A lone lysine stood among the acidic and nonpolar residues of the site studied on Barstar (barnase inhibitor) from Nocardioides. The rest of the site was largely helical, bordered by loops, and the binder was an antibody Fv of 229 residues. The structures and outcomes described here were all predicted by a model, and none was checked by experiment.

Target sequence: MSGLEALLDGLLAPGVHRLHPSYDVGGLRPVVEHAGWRWAHLDGWTRETKGEVLHGLGEVLGFPEHYGRNLDALADCLDDICDATVLVWEGWGAFAVTDEPTFAVVVEILRRRTGRKGAAAFSVLLTGAGLDLALPELD

Starting design: VH: EVKLVESGGGLVKPGGSLKLSCAASGFTSYGPGMSWVRQSPEKRLEWVAEVKLIVPNKYYPDTVTGRFTISRDNAKNILYLEMSSLRSEDTAMYYCTRVLLDDDDGIYFGYWGQGTLVTVSA VL: DILLTQSPASLSASVGETVTITCRASENINKNLAWYQQKQGKSPQLLVYNADTLDEGVPSRFSGSGSDTQFSLKINTLQPEDFGTYYCQHFKSYPITFGGGTKLEIK

Predicted structure:
Amino acid sequence: MSGLEALLDGLLAPGVHRLHPSYDVGGLRPVVEHAGWRWAHLDGWTRETKGEVLHGLGEVLGFPEHYGRNLDALADCLDDICDATVLVWEGWGAFAVTDEPTFAVVVEILRRRTGRKGAAAFSVLLTGAGLDLALPELD
Amino acid sequence: EVKLVESGGGLVKPGGSLKLSCAASGFTSYGPGMSWVRQSPEKRLEWVAEVKLIVPNKYYPDTVTGRFTISRDNAKNILYLEMSSLRSEDTAMYYCTRVLLDDDDGIYFGYWGQGTLVTVSA
Amino acid sequence: DILLTQSPASLSASVGETVTITCRASENINKNLAWYQQKQGKSPQLLVYNADTLDEGVPSRFSGSGSDTQFSLKINTLQPEDFGTYYCQHFKSYPITFGGGTKLEIK
């Protein structure tokens, strides 16, 4: 059983994970959706600023039109997610290099949401070449 | 109810070593890192180490580079400061701090522990 | 390294007076400056960040101002609990540095 299968089956707690490089991102959507989770994919390869990342997160997670595209608004909108959701953030490295402090805060906001009791399950998978991260790996 | 509790201070001779710990819990605010700040007997404040929480880069001033090592245990949420080759000028109260970031990109030491005293004396 | 020069080094004032403490940076730090208050026997506590934003719970008699290289902390209508030492600090670049402090004594 792969780490992703364990996560989707509820055997592994939701969290923010680095995705092992052996996973092909192009093949993940059917696996996630067949397990009953909503698929969200952030293409981060060309997103290197706070504004671009916050805008992209709102788009792929379906945040309402009044989403303020700031860190507090991100946290608030994540709390409103009511479907089990996997967010795959591909190509995060450009943002992490360009604005390391904000990248750290965005990841922390996501991680806190993944740990929220009584809320719909929310998990984040980081993939693509990048910096070494103090996050568990999912393989 | 944020808590930062330092421990591990004490009396040590010049050239000696000491490891400080900081247990952290209860954060509702967000920030990129954690730091150690010391206060000399003359009441001068000096930042001495920082570690980022996600991309775990470590930063030090020249006064302690090569002698001090910051680290953290992610599972236990404990911050450490390993100090070696201690000198009398390292005598200080050592504070653990939480570095916060607000939406206006302000970065600051938002939370401070009570401190742990390190005395370096022959 | 960015040097922060605080003045005055010490200051005596009566309850009810208004005092101003200054911090000058050796190079442009935009608004990347914070102010801390340290009471006798306690750890420092944040008062102001981003030069002019009061931390939650800080009385409105405190105000920060300035940008670039010149910064001020103003305390209106000084109260007995305001005595202690005040420090400025920048987070523009490494190394992070503090000002030398301003000791405020109430007469």
């Amino acid at each position: 059983m792969s780490g992703l299968e364990a996560l989707l089956d509820g055997l592994l707690a939701p969290g923010v994970h680095r995705l092992h490089p052996s996973y092909d991102v192009g093949g993940l959507r059917p696996v996630v959706e067949h397990a009953g989770w909503r698929w969200a994919h952030l293409d981060g390869w060309t997103r290197e600023t706070k504004g671009e990342v916050l805008h992209g997160l709102g788009e792929v997670l379906g945040f309402p039109e009044h989403y303020g595209r700031n860190l507090d608004a991100l946290a608030d909108c994540l709390d409103d997610i009511c479907d089990a959701t996997v967010l795959v953030w591909e190509g995060w490295g450009a943002f992490a290099v360009t604005d390391e402090p904000t990248f750290a805060v965005v990841v922390e906001i996501l991680r806190r949401r993944t740990g929220r009791k009584g809320a719909a399950a929310f998990s984040v998978l980081l993939t693509g070449a990048g910096l070494d991260l103090a996050l568990p790996e999912l393989d | 109810e944020v808590k930062l509790v330092e421990s591990g201070g004490g009396l040590v001779k010049p050239g000696g070593s000491l490891k400080l710990s900081c247990a952290a819990s209860g954060f509702t605010s967000y920030g990129p890192g954690m730091s150690w700040v010391r206060q000399s007997p003359e009441k001068r404040l000096e930042w001495v180490a920082e570690v980022k929480l996600i991309v775990p880069n470590k930063y030090y001033p020249d006064t302690v580079t090569g002698r001090f090592t910051i680290s953290r245990d992610n599972a236990k949420n404990i911050l450490y400061l390993e100090m070696s080759s201690l000198r009398s000028e390292d005598t200080a109260m050592y504070y653990c701090t939480r570095v916060l970031l607000d939406d206006d990109d302000g970065i600051y030491f938002g939370y401070w522990g009570q401190g742990t005293l390190v005395t370096v004396s022959a | 390294d960015i040097l922060l020069t605080q003045s005055p080094a010490s200051l005596s004032a009566s309850v009810g007076e208004t005092v101003t403490i200054t911090c000058r940076a050796s190079e442009n730090i935009n608004k990347n400056l914070a102010w801390y208050q340290q009471k006798q026997g306690k750890s420092p506590q944040l008062l102001v960040y981003n030069a002019d934003t009061l931390d939650e719970g800080v009385p409105s008699r405190f105000s920060g101002s300035g940008s670039d290289t010149q910064f001020s902390l103003k305390i209106n209508t000084l109260q007995p609990e305001d005595f202690g030492t005040y420090y400025c600090q920048h987070f523009k670049s490494y190394p992070i540095t503090f000002g030398g402090g301003t000791k405020l004594e109430i007469k």

Residues were numbered sequentially along each chain rather than by an antibody convention. Each variant was made from, and compared with, the best design up to that point, termed the reference.

The first variant, heavy-chain I107V, shortened a CDR-H3 isoleucine that rested on Pro101 of the target. It was computed to be strongly unfavorable. No reliable pose emerged, but the loss of a single carbon may have left the side chain too short to cover the proline ring.

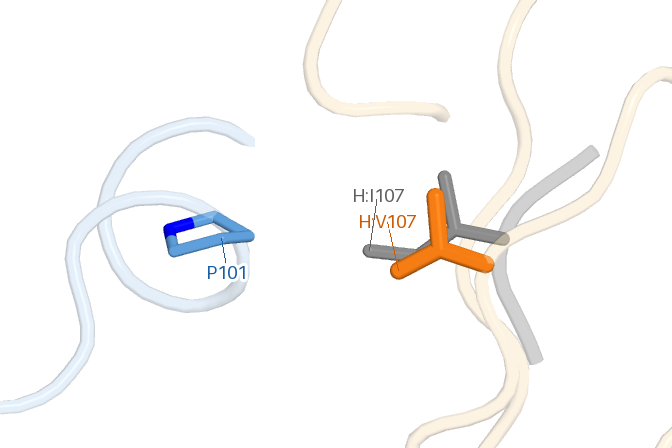
Heavy-chain I107V beside target Pro101, with the old side chain in gray, the new one in orange and the target in blue. These views use one predicted model apiece and draw its polar contacts as dashes; the text follows the consensus of the predictions, so the two can differ.

Heavy-chain I54K altered a CDR-H2 residue that lay against target Phe103, Ala104 and Val107 and shared a backbone hydrogen bond with Ala134. The calculation heavily disfavored it, and the complex could not be modelled with confidence. A charged amine would probably be costly to bury on so nonpolar a patch.

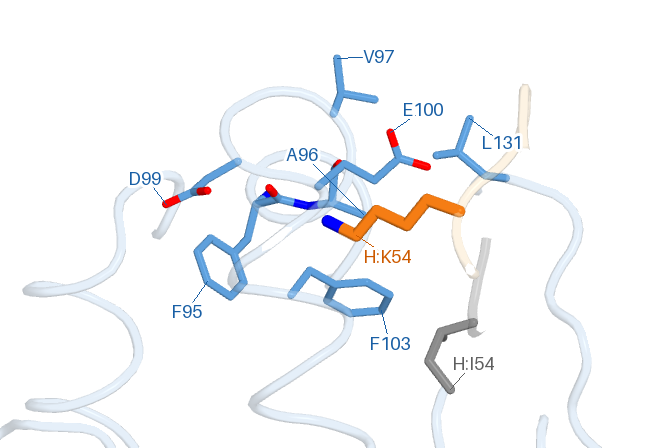
Heavy-chain I54K, overlaid on the earlier pose, near target Asp99, Glu100, Phe103 and Leu131.

Heavy-chain I107L returned to the isoleucine on target Pro101, this time moving its branch point. The mutation was predicted to improve binding greatly and became the reference. Leucine kept the proline contact, while heavy-chain Leu101 also reached Pro101, Ile54 gained target Leu135, and Val55 lost target Glu100. Since isoleucine and valine both branch next to the backbone, leucine's more distant branch may have let the loop seat better.

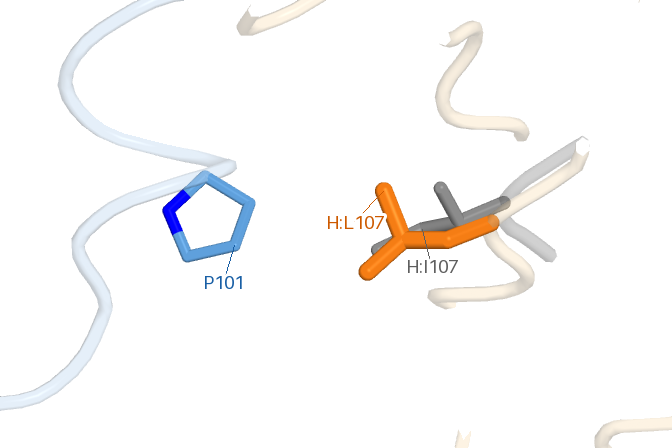
Heavy-chain I107L next to target Pro101.

Heavy-chain D103Y removed a CDR-H3 aspartate that formed a salt bridge and a backbone hydrogen bond with the target's lysine, Lys50. It also lay against target Asn70 and Leu71 and hydrogen-bonded to the backbone of Leu71 and Asp72, despite the latter's like charge. The variant was far inferior by the score and had no dependable pose. A bulky, neutral ring presumably could not replace a small carboxylate held between a cation and backbone amides.

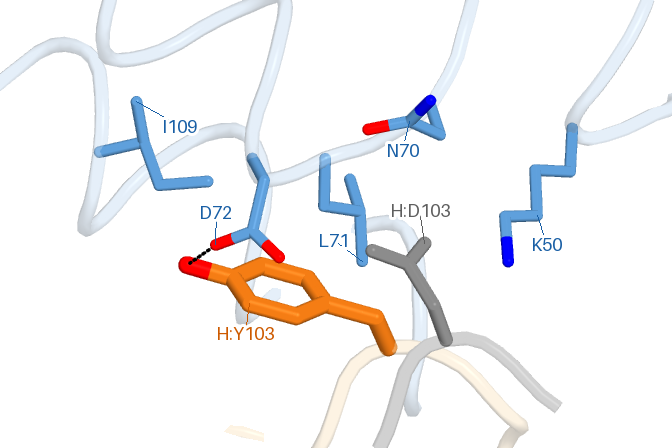
Heavy-chain D103Y with target Lys50, Asn70, Leu71, Asp72 and Ile109.

Heavy-chain P56V replaced a CDR-H2 proline that touched target Leu133. It was computed to be unfavorable. Valine, which has the amide hydrogen that proline lacks, made a backbone hydrogen bond with target Asp132 and packed along Asp132, Leu133 and Ala134. Heavy-chain Val55 regained target Glu100, but Lys52 lost its salt bridge to that glutamate and Ile54 left target Phe103. In this background the losses may have outweighed the gains.

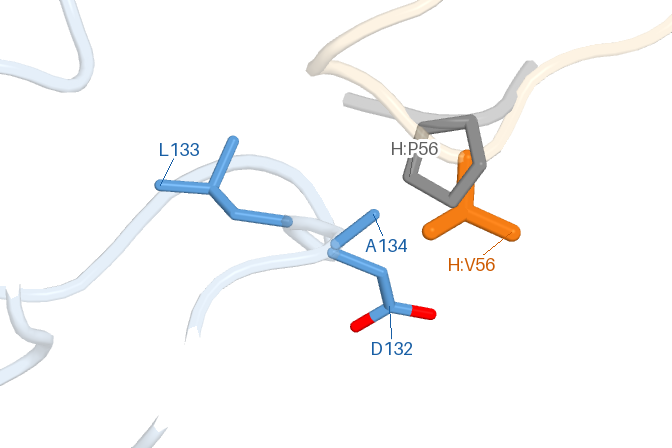
Heavy-chain P56V alongside target Asp132, Leu133 and Ala134.

In CDR-H1, heavy-chain G31Y placed a ring on a glycine whose backbone hydrogen-bonded to target Glu108. This was predicted to impair binding severely. With no trustworthy structure the cause remained uncertain, although the loop may have passed too close to the helix to accommodate a large side chain.

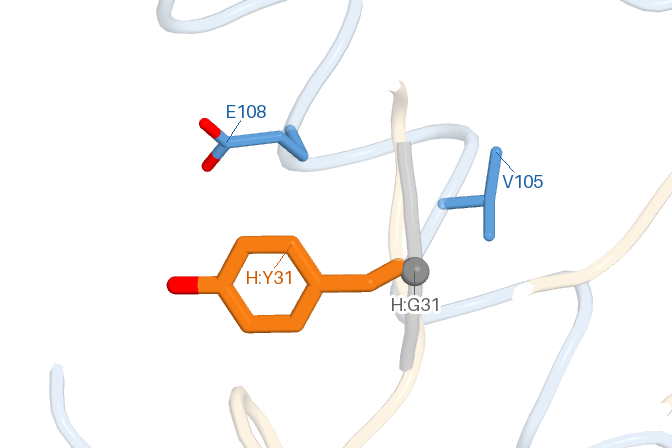
Heavy-chain G31Y near target Val105 and Glu108.

Heavy-chain Y30F took the hydroxyl from a tyrosine lying across target Val105, Glu108, Ile109 and Arg112. The calculation strongly disfavored the change and gave no firm pose. The tyrosine's contacts, which included no hydrogen bond, did not explain so large an effect.

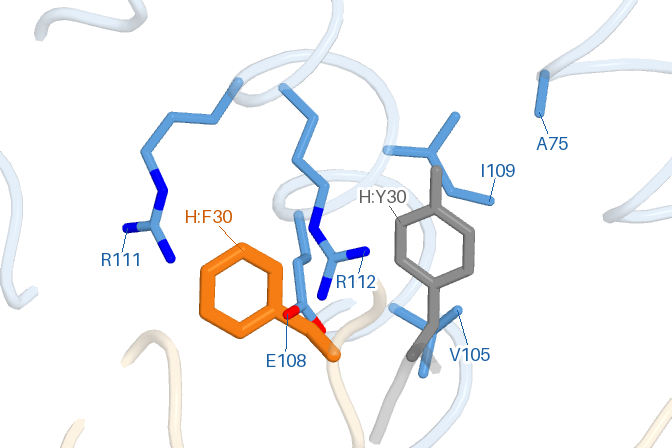
Heavy-chain Y30F, overlaid on the earlier pose, among target Val105, Glu108, Ile109 and Arg112.

Heavy-chain L101H changed a CDR-H3 leucine that covered target Pro101, Thr102 and Val105. The variant was inferior by the score. Histidine kept Pro101 and Val105 but not Thr102, and the salt bridge from heavy-chain Lys52 to target Glu100 disappeared, although heavy-chain Phe27 gained a backbone hydrogen bond to target Arg112. A flat, polar ring probably fitted this mostly nonpolar surface less well.

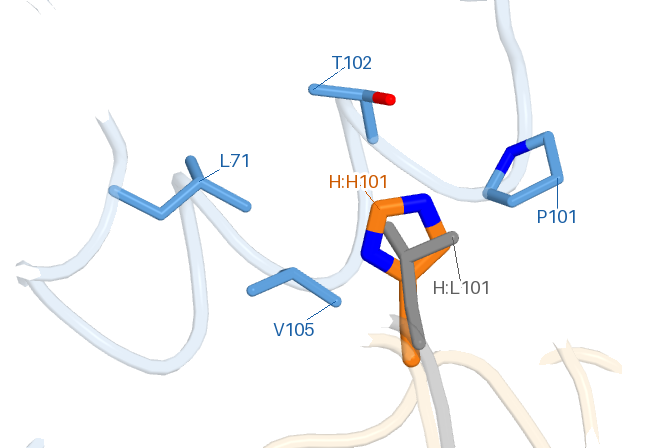
Heavy-chain L101H with target Leu71, Pro101, Thr102 and Val105.

Heavy-chain P32R substituted the CDR-H1 proline that sat on target Pro101 and Val105. It was computed to be highly unfavorable, and the binder could not be placed reliably. Arginine likely brought too much length and charge to a tight nonpolar contact, and the loop may also have missed proline's rigidity.

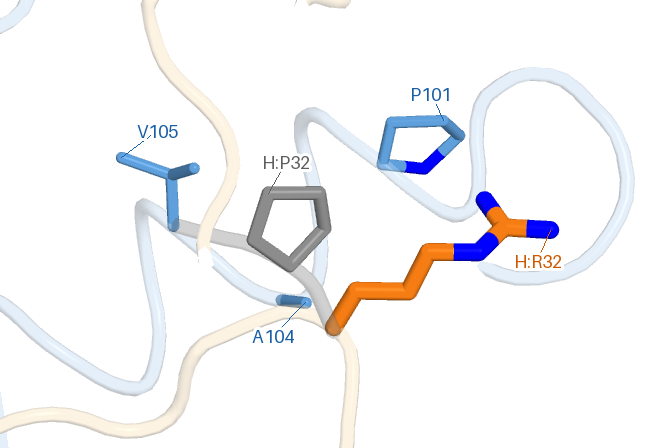
Heavy-chain P32R facing target Pro101, Ala104 and Val105.

The next variant combined heavy-chain P56V + N57R with light-chain S93G. Heavy-chain Pro56 had touched target Leu133 and Asn57 had hydrogen-bonded to target Glu100, whereas the CDR-L3 serine made no lasting contact. The calculation favored the combination, which became the reference.

Heavy-chain Val56 again bonded to the backbone of target Asp132 and packed along Asp132 to Ala134, and Val55 again reached Glu100. Heavy-chain Arg57 only grazed target Glu100 and Leu131, and the light-chain glycine made no stable contact. Heavy-chain Ile54 lost target Phe103 and Leu135, and Tyr59 lost its hydrogen bond to Glu100, but this time the Lys52 salt bridge survived. Because P56V alone had been disfavored, the gain apparently required one or both companions, perhaps through added positive charge near the glutamate, though their roles could not be separated.

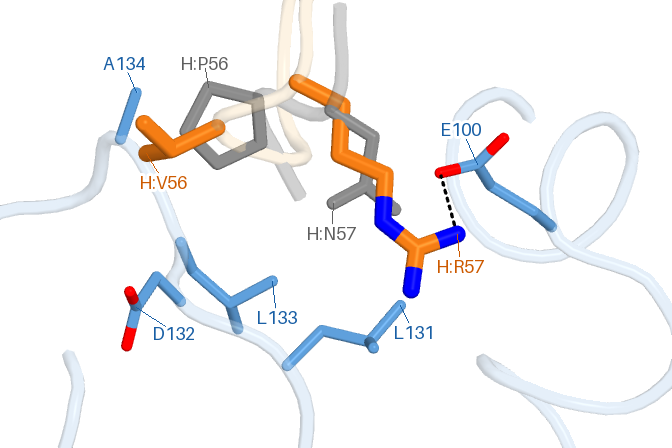
Heavy-chain P56V + N57R with target Glu100 and the loop from Leu131 to Ala134.

Heavy-chain Y30L revisited the tyrosine on target Val105, Glu108, Ile109 and Arg112. It was predicted to improve binding and was carried forward. Leucine retained those contacts, although target Glu108 lost its hydrogen bond to heavy-chain Gly31 and its salt bridge to heavy-chain Arg98. That arginine also ceased to lie near the like charge of target Arg112, which may have helped. Neither ring nor hydroxyl was therefore required in this background, and the earlier phenylalanine result suggested that shape mattered more than hydrophobicity alone.

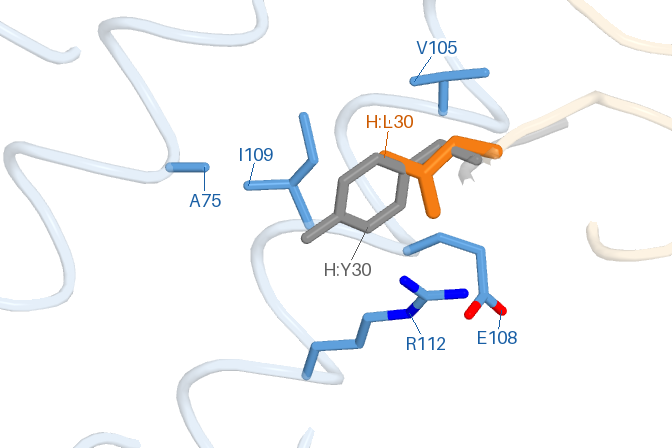
Heavy-chain Y30L among target Ala75, Val105, Glu108, Ile109 and Arg112.

Heavy-chain V56D put a carboxylate in place of the valine that bonded to the backbone of target Asp132 and lay along Asp132, Leu133 and Ala134. The variant was markedly inferior by the score. Aspartate kept its hydrogen bond and packing with Asp132 but lost Leu133 and Ala134, while heavy-chain Ile54 recovered target Leu135. Lost nonpolar contact and an acid placed beside another acid were the likely causes.

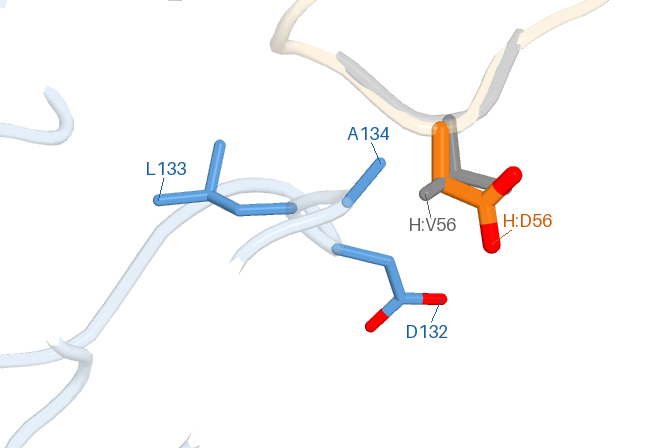
Heavy-chain V56D beside target Asp132, Leu133 and Ala134.

Heavy-chain G31R + P32V + K52R changed a glycine that now just brushed target Val105, the proline on target Pro101, and the lysine paired with target Glu100. Together they were computed to be very unfavorable. Heavy-chain Arg31 formed a salt bridge with target Glu108, and Val32 and Arg52 preserved their predecessors' contacts. However, heavy-chain Leu30 moved from target Val105 and Ile109 toward Leu71, and Thr28 lost its backbone hydrogen bond to target Arg112, which Phe27 now touched. CDR-H1 appeared to have been displaced, though no single mutation could be held responsible.

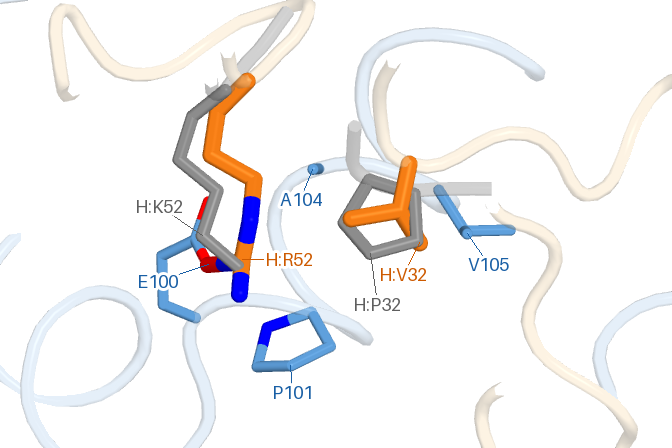
Heavy-chain P32V + K52R with target Glu100, Pro101, Ala104 and Val105.

Heavy-chain L53I rearranged a CDR-H2 leucine in marginal contact with target Ala134. It was computed to be essentially neutral, and the reference was kept. Isoleucine only skimmed target Glu108, Arg111 and Ala134, so the position was probably too peripheral for branching to matter.

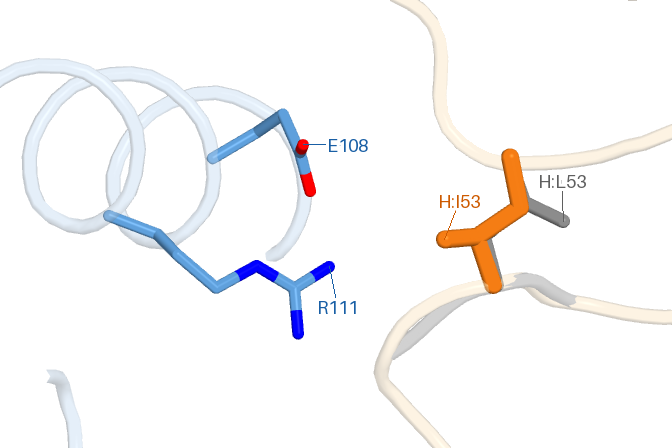
Heavy-chain L53I near target Glu108 and Arg111.

Heavy-chain T28Q + V55K + D103M altered the threonine whose backbone bonded to target Arg112, the valine on target Glu100, Phe103 and Leu131, and the aspartate paired with target Lys50. The set was predicted to impair binding greatly and yielded no credible pose. Losing the carboxylate, as in D103Y, and placing lysine on a partly nonpolar patch were both plausible causes, but neither was isolated.

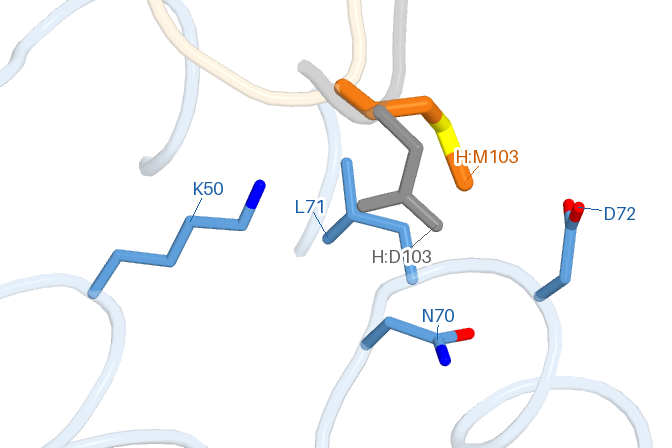
Heavy-chain D103M, overlaid on the earlier pose, with target Lys50, Asn70, Leu71 and Asp72.

The best design overall carried heavy-chain Y30L + P56V + N57R + I107L and light-chain S93G. It was far superior to the starting design by the score, and its interface was predicted with confidence.

Final design: VH: EVKLVESGGGLVKPGGSLKLSCAASGFTSLGPGMSWVRQSPEKRLEWVAEVKLIVVRKYYPDTVTGRFTISRDNAKNILYLEMSSLRSEDTAMYYCTRVLLDDDDGLYFGYWGQGTLVTVSA VL: DILLTQSPASLSASVGETVTITCRASENINKNLAWYQQKQGKSPQLLVYNADTLDEGVPSRFSGSGSDTQFSLKINTLQPEDFGTYYCQHFKGYPITFGGGTKLEIK

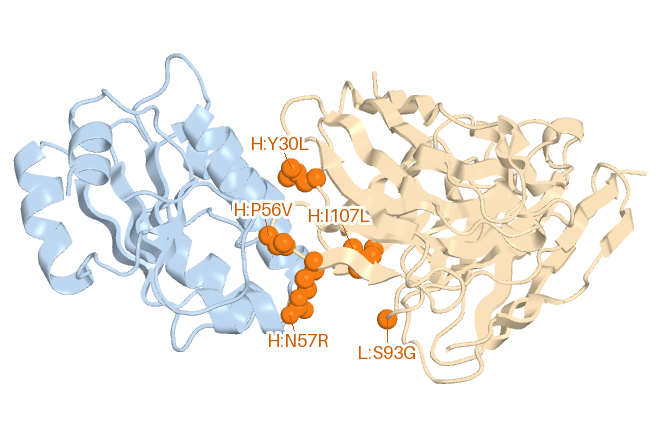
The final complex, with the target in pale blue, the binder in pale orange and the side chains that differ from the start as orange spheres.

Overall, the predictions favored an interface carried by the heavy chain, with aliphatic side chains on the target's helical face. Heavy-chain Leu107, Leu101 and Pro32 covered target Pro101, Leu30 lay on Val105 and Ile109, Ile54 on Ala104 and Val107, and Val55 on Phe103 and Leu131. Heavy-chain Val56 followed the target loop from Asp132 to Ala134, but was favored only in the company of heavy-chain N57R and light-chain S93G. Around this core, the favored design paired heavy-chain Asp103 and Asp105 with target Lys50 and heavy-chain Lys52 with target Glu100, and kept backbone hydrogen bonds from heavy-chain Thr28, Ile54 and Val56.

The predictions argued against long cations at heavy-chain positions 32 and 54, an acid at 56, histidine at 101, bulk at 31 and loss of the carboxylate at 103. They also disfavored valine at 107 and phenylalanine at 30, indicating that a nonpolar side chain suited this target only when its size and shape fitted.